# Binding a groove-edge of loops and helix: a minibinder meets a YceI family protein

## The target and the starting pose

The target is a YceI family protein from Telluria group, and the sequence shown may be one domain of it.

Target sequence: MLQIDSARSLIAVTVRRGGVLARLGHDHVVAAHAISGTVWPARNRADLQFRLDELTVDKADLRKVAGLDTQPSADAIAGTRHNMLTKVLDAERFPIVSIHAERGADGQPLQVAITLHGVTRTLAIPVVLREENGVINVTGTVNLKQTDFGLTPFSVMGGAMAVQDQMALRFDISAH

The binder is a 76-residue helical minibinder.

Starting design: SEEIIERLKNQYEDAVEDAKDVEELKKAIAKLNKALKANGIPEKEQERVLFAVIEKLAEKGFKDAYRELLKELSHV

A model of the two together, with the target as the first chain:
């Protein structure tokens, strides 16, 4: 039985701007750093969770990794975070993202059940899995849609400026 | 068509200029955007019209409402 190493784990989500006035807005990177959970290697199972109110928004290093060449001001980041938590995610009512993963006999792809906003979606996610010296590391990418979880992408002015539905996830999860 | 675009632009410019605060301004812009879409106007032309209306607001000295609008948009 292994524990998630939060110091070496990351889930980063890139969302892109949309609408006819998109030039006035920003693409964003949202990241979970405080990820906890348990891995049962002998059972090919893992359970992970993180809190929405511990997500970071638009950290400069993560924006650079995502290829975003602008940096929103501290005020813009704070406003974006507030809107995300209160108007999109309803984080007060649904504060936790839960992830359950199962590994098949051949190790690929992982069957992953994600619960976000009280809605569970299960999908097959290809990963690169490494095991060395009692440490397991899993990396990969996956695209999700906000609407698949009952979320409405944030928009203003009747959709003239909005956040696109697609969430591009990149993850790097370690357990020991 | 360009004739429809110009009519809608002129019609809604007055509503934007008459807006008393940022909430009325957002509603006026949303109504114009909806009208452009309902008339089948291509997205590139929708963008052009909406930016022209917003820029006219800055030219007419509605600096406080324009500044507040830009601040709210930066939070999106």
């Amino acid at each position: 039985m292994l524990q998630i190493d939060s110091a070496r784990s990351l889930i980063a989500v890139t969302v892109r701007r949309g609408g006819v006035l998109a030039r006035l807005g920003h693409d964003h990177v949202v990241a979970a750093h405080a990820i906890s959970g348990t891995v049962w290697p002998a059972r090919n199972r893992a359970d992970l969770q993180f809190r929405l109110d511990e997500l970071t928004v638009d950290k400069a290093d993560l924006r650079k990794v995502a290829g975003l060449d602008t940096q929103p001001s501290a005020d813009a980041i704070a406003g974006t975070r507030h809107n995300m938590l209160t108007k999109v995610l309803d984080a007060e009512r649904f504060p936790i993202v839960s992830i359950h993963a199962e590994r098949g006999a051949d190790g690929q792809p992982l069957q992953v059940a994600i619960t976000l906003h009280g809605v569970t979606r299960t999908l097959a996610i290809p990963v690169v899995l490494r095991e060395e010296n009692g440490v397991i590391n899993v990396t990969g990418t996956v695209n999700l849609k906000q609407t698949d979880f009952g979320l409405t992408p944030f928009s203003v002015m009747g959709g003239a400026m909005a956040v696109q539905d697609q969430m591009a996830l990149r993850f790097d999860i370690s357990a020991h | 068509s360009e004739e429809i675009i110009e009519r809608l632009k002129n019609q809604y410019e007055d509503a934007v200029e008459d807006a008393k605060d940022v909430e009325e301004l957002k509603k006026a812009i949303a109504k114009l955007n909806k009208a452009l879409k309902a008339n089948g106007i291509p997205e590139k032309e929708q963008e052009r019209v909406l930016f022209a209306v917003i820029e006219k607001l800055a030219e007419k000295g509605f600096k406080d409402a324009y500044r507040e609008l830009l601040k709210e948009l930066s939070h999106v």

Structures and binding effects here are all computed; they are plausible, but nothing has been measured.

The starting design touches the target with helices 2, 3 and 4 and the tail that follows. On helix 2, Lys26, Ile29 and Ala30 rest against the target's Met157. On helix 3, Glu43, Gln46 and Glu47 meet Val20, Leu50 and Ile54 touch Leu21, and Phe51 spans Leu21, Arg23 and Leu24. Glu47 also forms a salt bridge with Arg23.

Helix 4 brings Leu73 to Leu24, Met157 and Met161. Near its end, His75 hydrogen-bonds to the target's Asp75, while its backbone hydrogen-bonds to Thr80 and Asn83. Val76, in the tail, touches Phe154, Val156 and Met161, and its backbone hydrogen-bonds to His28. The target therefore offers two oily loops, a charged arginine and a polar helix corner.

## Helix 3 and helix 4 against the loops

The first step pairs two substitutions, Gln46→Ala on helix 3 and Leu73→Ile on helix 4. Computed binding goes up, and both are carried forward. Gln46 rested on the target's Val20, and Ala46 hardly reaches it, but the binder's Leu50 now touches Val20 instead. Ile73 keeps all of Leu73's contacts, and Val76 adds Ala162. The smaller Ala46 may leave room for Leu50, though the two substitutions can't be credited separately.

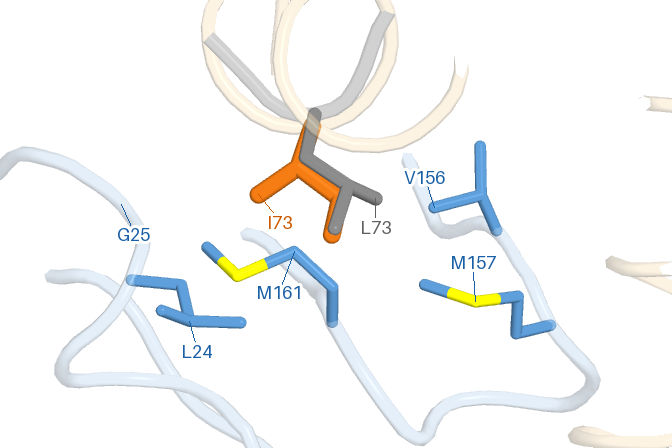
Leu73→Ile, with the old side chain in gray, the new one in orange and the target's Leu24, Gly25, Val156, Met157 and Met161 in blue. Dashes in these pictures mark polar contacts in a single prediction; only those that persist from model to model count as bonds in the text.

## The Asp75 corner

The next step combines Ile29→His on helix 2 with His75→Glu near the end of helix 4. Computed binding goes down by a large margin, and the best design so far stays in place. Ile29 sat against Met157, and His75 held Asp75. With both changed, the model no longer settles on a reliable placement, so there are no new contacts to compare and no way to divide the blame.

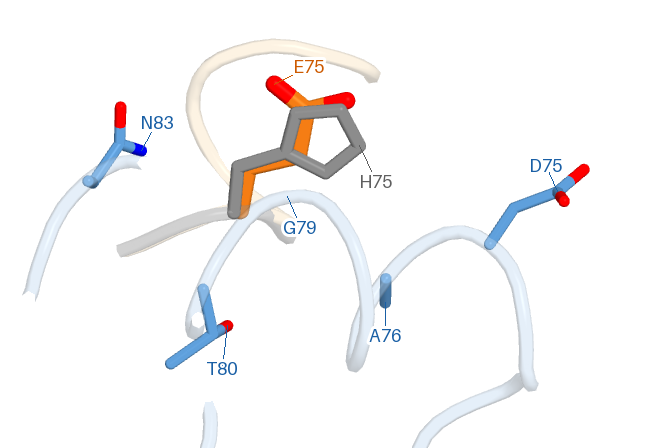
His75→Glu, made together with Ile29→His, beside the target's Asp75, Ala76, Gly79, Thr80 and Asn83.

His75→Glu is then made alone. Down goes computed binding again, plainly this time, and the substitution is dropped. Glu75 still touches Gly79, and its backbone still hydrogen-bonds to Thr80 and Asn83. What disappears is the hydrogen bond to Asp75, along with contact with Ala76. A likely reason is charge: glutamate and aspartate are both normally negative, so they should repel each other.

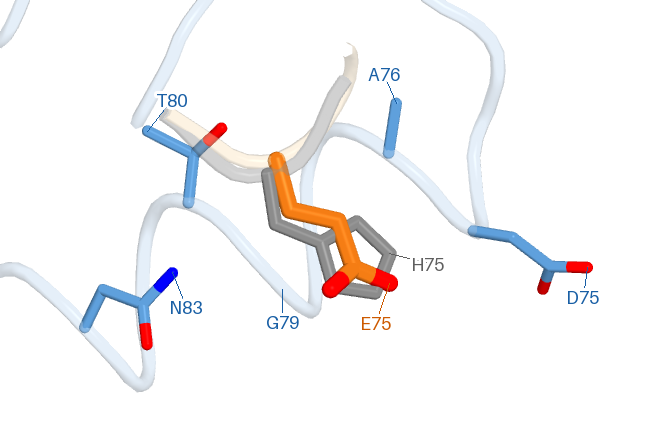
His75→Glu as a single substitution, with the target's Asp75, Ala76, Gly79, Thr80 and Asn83.

Another step joins His75→Glu to Glu13→Lys on helix 1. The result is a large fall in computed binding, so neither is kept. Glu13 had no lasting contact with the target, while His75 had its full set. The predicted placement is again unreliable, which leaves the contribution of Lys13 unknown.

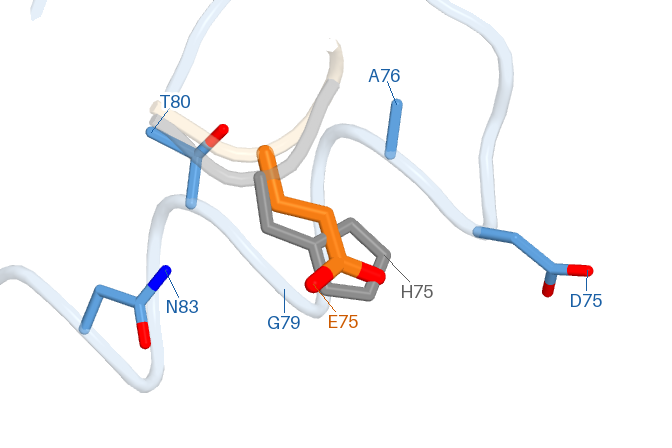
His75→Glu, made together with Glu13→Lys, near the target's Asp75, Ala76, Gly79, Thr80 and Asn83.

## Around Met157

Now Ala30→Asn on helix 2 is made with Ile73→Met on helix 4. Computed binding goes down, and the best design so far is unchanged. Asn30 keeps Met157 and adds Gly158, while Met73 holds the same three residues as Ile73. The losses are elsewhere: the binder's Asn33 leaves Ala160, and Ile54 leaves Leu21. Those losses may matter, but the pair can't be untangled.

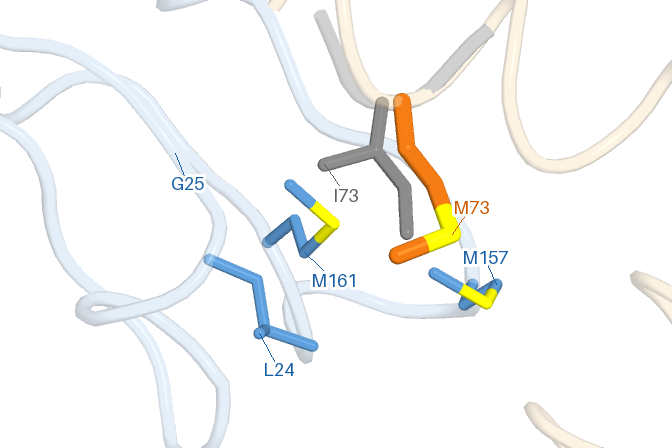
Ile73→Met, with the target's Leu24, Gly25, Met157 and Met161.

Ile29→His follows by itself. It lowers computed binding and is not carried forward. Ile29 offers an oily side chain to the target's Met157, whereas histidine is more polar, which probably suits that neighbor less well. The model gives no trustworthy placement for His29, so its contacts can't test the idea.

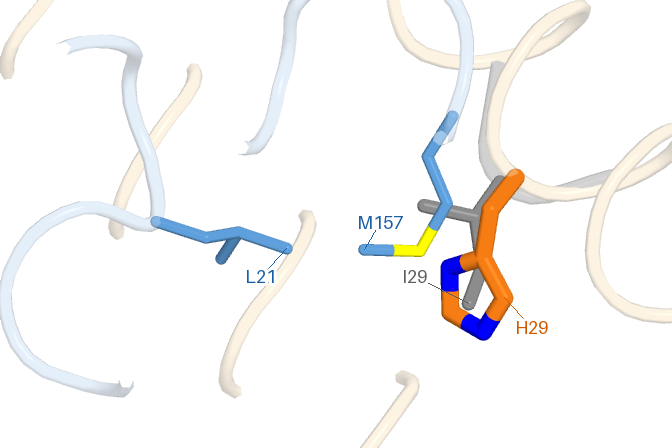
Ile29→His, with the target's Leu21 and Met157.

## The Val20–Leu21 patch

At the middle of helix 3, the substitution is Leu50→His. Computed binding goes up by a large margin, making this the best design so far. His50 touches Val20 and Leu21, just as Leu50 did. Elsewhere, the binder's Asn33 gains a hydrogen bond to the backbone of Gly158, while Glu43 loses Val20. The new hydrogen bond may help, but the contacts at position 50 itself don't explain so large a gain.

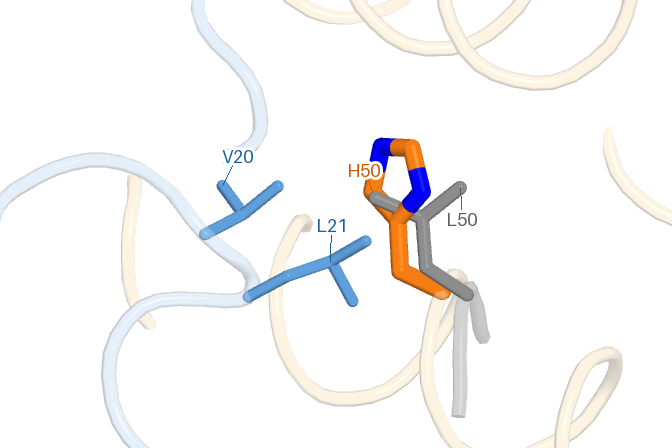
Leu50→His, with the target's Val20 and Leu21.

Position 50 changes again, His50→Met, together with Lys27→Asp on helix 2. Computed binding goes up once more, and both substitutions are carried forward. Met50 keeps Val20 and Leu21, and its flexible, oily side chain plausibly suits them. Residue 27 has no lasting target contact before or after. The contacts hardly change, so they don't show which substitution brings the gain.

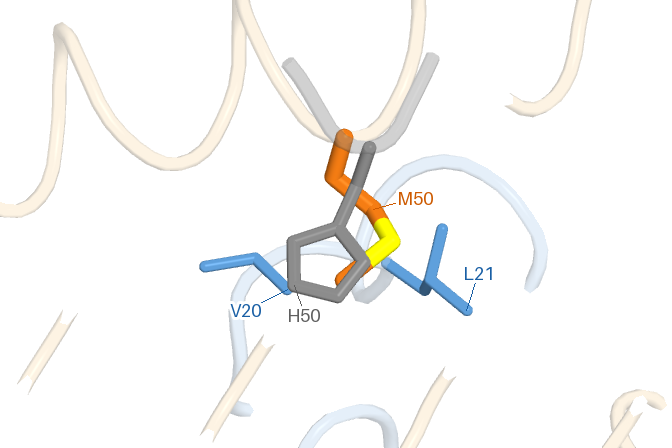
His50→Met, with the target's Val20 and Leu21.

## The tail, His75 and Phe51

Val76→His in the tail is paired with Ile29→Leu on helix 2. Computed binding falls far, and the best design so far remains. Leu29 still touches Met157. His76 keeps its backbone hydrogen bond to His28 but loses Val156, and the binder's Ile73 loses Met157. A more polar side chain may fit this oily pocket less well, although the pairing leaves each substitution's share open.

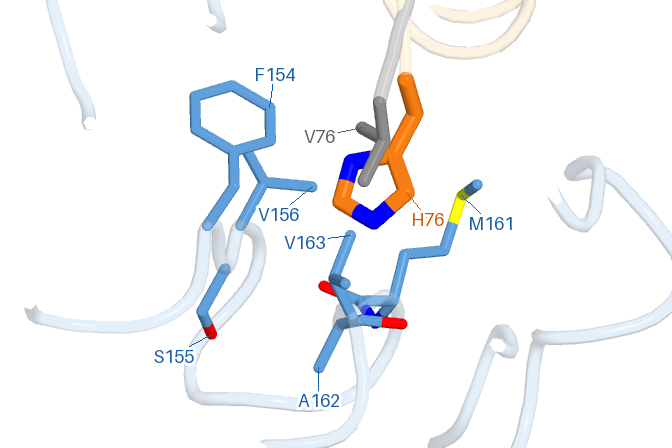
Val76→His, with the target's Phe154, Ser155, Val156, Met161, Ala162 and Val163.

His75→Glu returns alone, now on the improved design. Computed binding goes down by a large margin, and histidine stays. Contact with Gly79 and the backbone hydrogen bonds to Thr80 and Asn83 all survive; only the hydrogen bond to Asp75 is lost. Repulsion between two negative charges again fits the result.

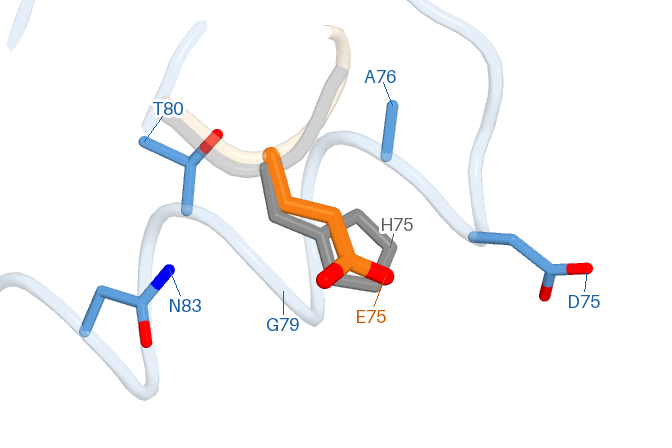
His75→Glu on the updated design, with the target's Asp75, Ala76, Gly79, Thr80 and Asn83.

The next step gives position 75 a different side chain, His75→Tyr, and adds Phe51→Met on helix 3. Computed binding goes down, so both are set aside. Tyr75 keeps the hydrogen bond to Asp75 and the backbone hydrogen bonds, and even touches Ala76. Met51, however, loses Leu21, and the salt bridge between the binder's Glu47 and Arg23 disappears. Those losses may outweigh what Tyr75 keeps, but neither substitution is isolated.

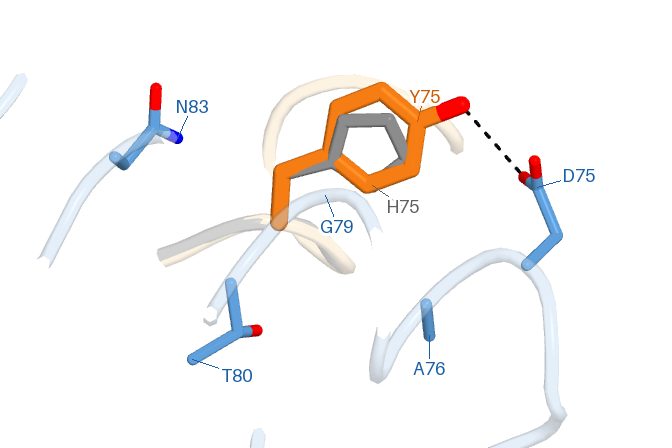
His75→Tyr, made together with Phe51→Met, beside the target's Asp75, Ala76, Gly79, Thr80 and Asn83.

Phe51→Leu tests the same helix 3 position alone. The drop in computed binding is large, and phenylalanine is retained. Leu51 still reaches Leu21, Arg23 and Leu24, but the Glu47–Arg23 salt bridge is lost, as are Leu69's contact with Met157 and Val76's with Ala162. Leucine is smaller and not aromatic, so it probably fills this spot less fully.

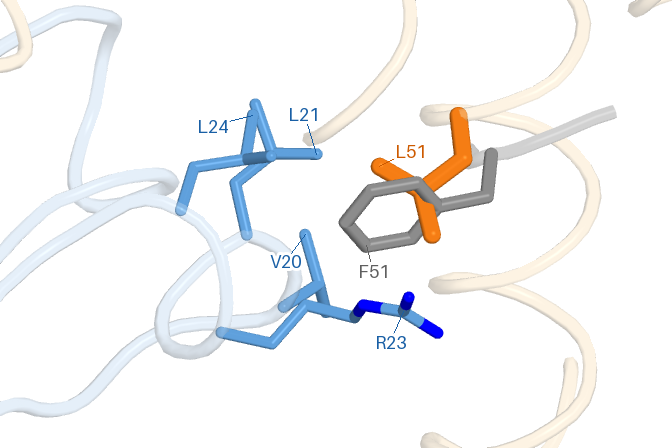
Phe51→Leu, with the target's Val20, Leu21, Arg23 and Leu24.

Back at position 50, Met50→Trp is combined with Glu43→Ala, also on helix 3. Computed binding goes down by a large margin, and neither is kept. Met50 had rested on Val20 and Leu21; Glu43 had no lasting contact. The model finds no dependable placement for the new pair. Tryptophan's bulk could be a problem here, but the step doesn't prove it.

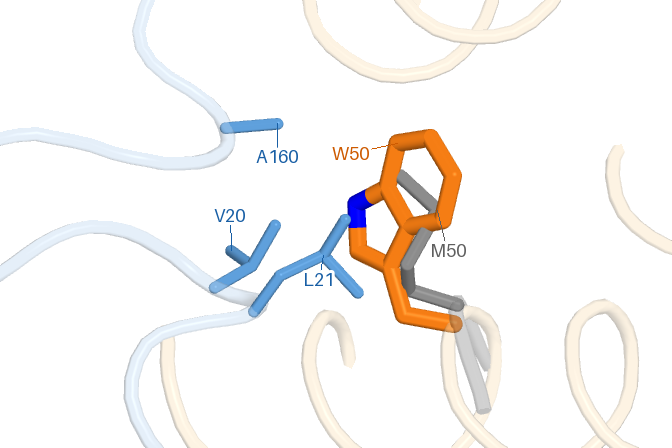
Met50→Trp, with the target's Val20, Leu21 and Ala160.

## Helix 2 and the far end of helix 4

Ile29→His and His75→Glu are now made together on the updated design. Computed binding again falls far, leaving the best design so far as it was. This time the placement is clear: His29 still touches Met157, and Glu75 keeps everything except the hydrogen bond to Asp75. A polar group at one site and a negative charge at the other would both be expected to hurt.

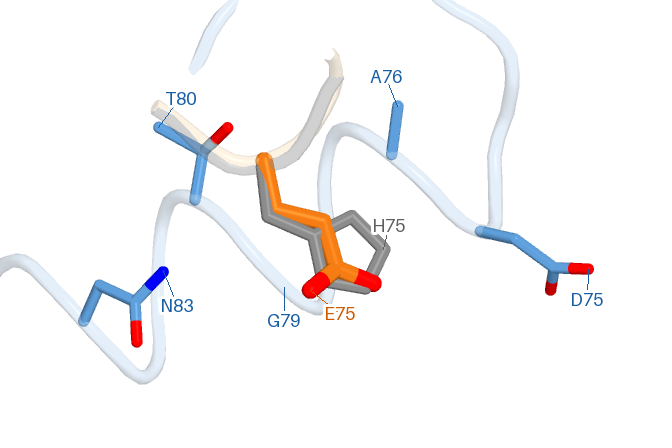
His75→Glu, made with Ile29→His on the updated design, with the target's Asp75, Ala76, Gly79, Thr80 and Asn83.

With Ile29→His alone, there is also a large fall in computed binding, and isoleucine stays. His29 remains against Met157, and the binder's Glu47 gains Val20, but Leu69 loses Met157. Contact is therefore not enough; histidine's greater polarity is a reasonable explanation.

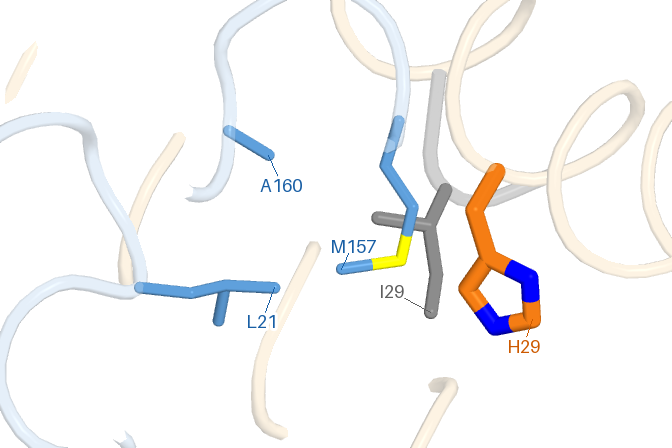
Ile29→His on the updated design, with the target's Leu21, Met157 and Ala160.

One position along helix 2 from Lys27 is Lys26, and the substitution is Lys26→Leu. Computed binding drops by a large margin, so lysine remains. Leu26 still touches Met157, Glu47 gains Val20, and Leu70 gains Leu24. Against that, the backbone of His75 loses its hydrogen bond to Thr80. That loss may contribute, but the contacts don't fully explain the size of the fall.

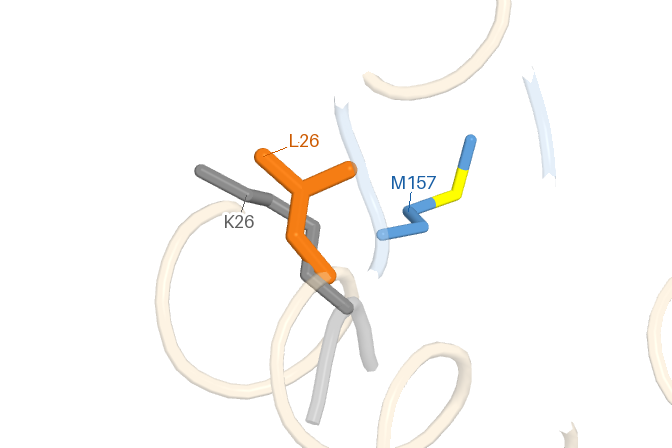
Lys26→Leu, with the target's Met157.

On helix 4, the substitution is Glu72→Trp. Here too computed binding goes down by a large margin, and it is not adopted. Glu72 only grazed Val156, while Trp72 rests on both Val156 and Met157, and His75 gains a backbone-to-backbone hydrogen bond with Thr80. But Leu69 loses Met157 and Val76 loses Ala162. The large tryptophan may be displacing its neighbors.

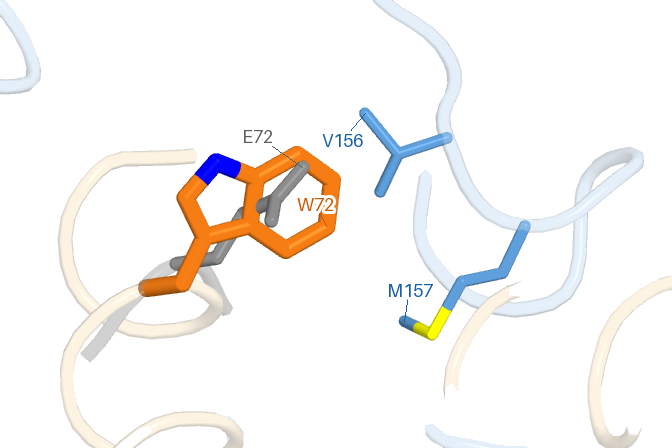
Glu72→Trp, with the target's Val156 and Met157.

Finally, Lys26→Leu is joined to His75→Glu. Computed binding falls far once more, and neither is carried forward. Leu26 keeps Met157 and Leu70 gains Leu24, but residue 75 loses both the hydrogen bond to Asp75 and its backbone hydrogen bond to Thr80. The new negative charge near Asp75 probably adds to the harm.

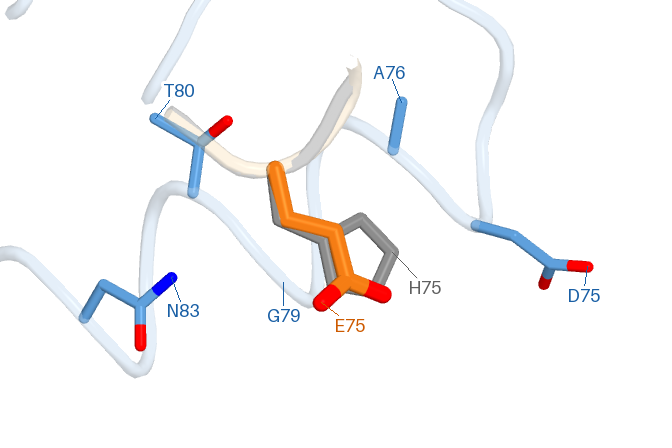
His75→Glu, made together with Lys26→Leu, beside the target's Asp75, Ala76, Gly79, Thr80 and Asn83.

## The finished complex

The overall best is the design reached with Met50 and Asp27. It differs from the start by Gln46→Ala, Leu73→Ile, Leu50→Met and Lys27→Asp, and its computed binding is far better than the starting design's.

Final design: SEEIIERLKNQYEDAVEDAKDVEELKDAIAKLNKALKANGIPEKEAERVMFAVIEKLAEKGFKDAYRELLKEISHV

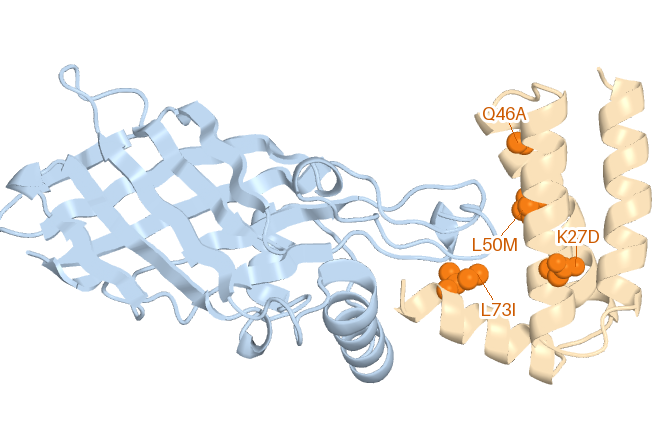
The whole final complex, with the target in pale blue, the binder in pale orange and the side chains that differ from the start as orange spheres.

## What this target wants from a binder

The predictions favor an oily side chain facing the target's Met157. Isoleucine at position 29 does better than histidine whenever that swap is made alone, even when histidine keeps the contact. Lys26 also belongs in this area: leucine touches Met157 too, yet is predicted to be worse.

At the Asp75 corner, they favor histidine at position 75, which can hydrogen-bond to the aspartate. Glutamate is best avoided, since it loses that bond and brings a like charge. Tyrosine keeps the bond, but was tried only alongside a change at Phe51, so its own merit is open.

Against Leu21, Arg23 and Leu24, a large aromatic side chain is favored: Phe51 outperforms leucine, and methionine fell short in a paired step. Keeping Glu47 opposite Arg23 also looks sensible, because the salt bridge vanished in both steps that changed Phe51.

Position 50 must suit Val20 and Leu21. Histidine is predicted to beat leucine, and methionine does better still, though it arrived with Lys27→Asp. Tryptophan failed alongside Glu43→Ala, so caution about bulk is reasonable but not settled.

Near Val156 and Met161, Ile73 and Val76 carry the oily contacts. Their replacements came only in pairs, so the case for keeping them is tentative. Glu72→Trp gives a clearer warning: adding contact area doesn't help if neighboring contacts are lost.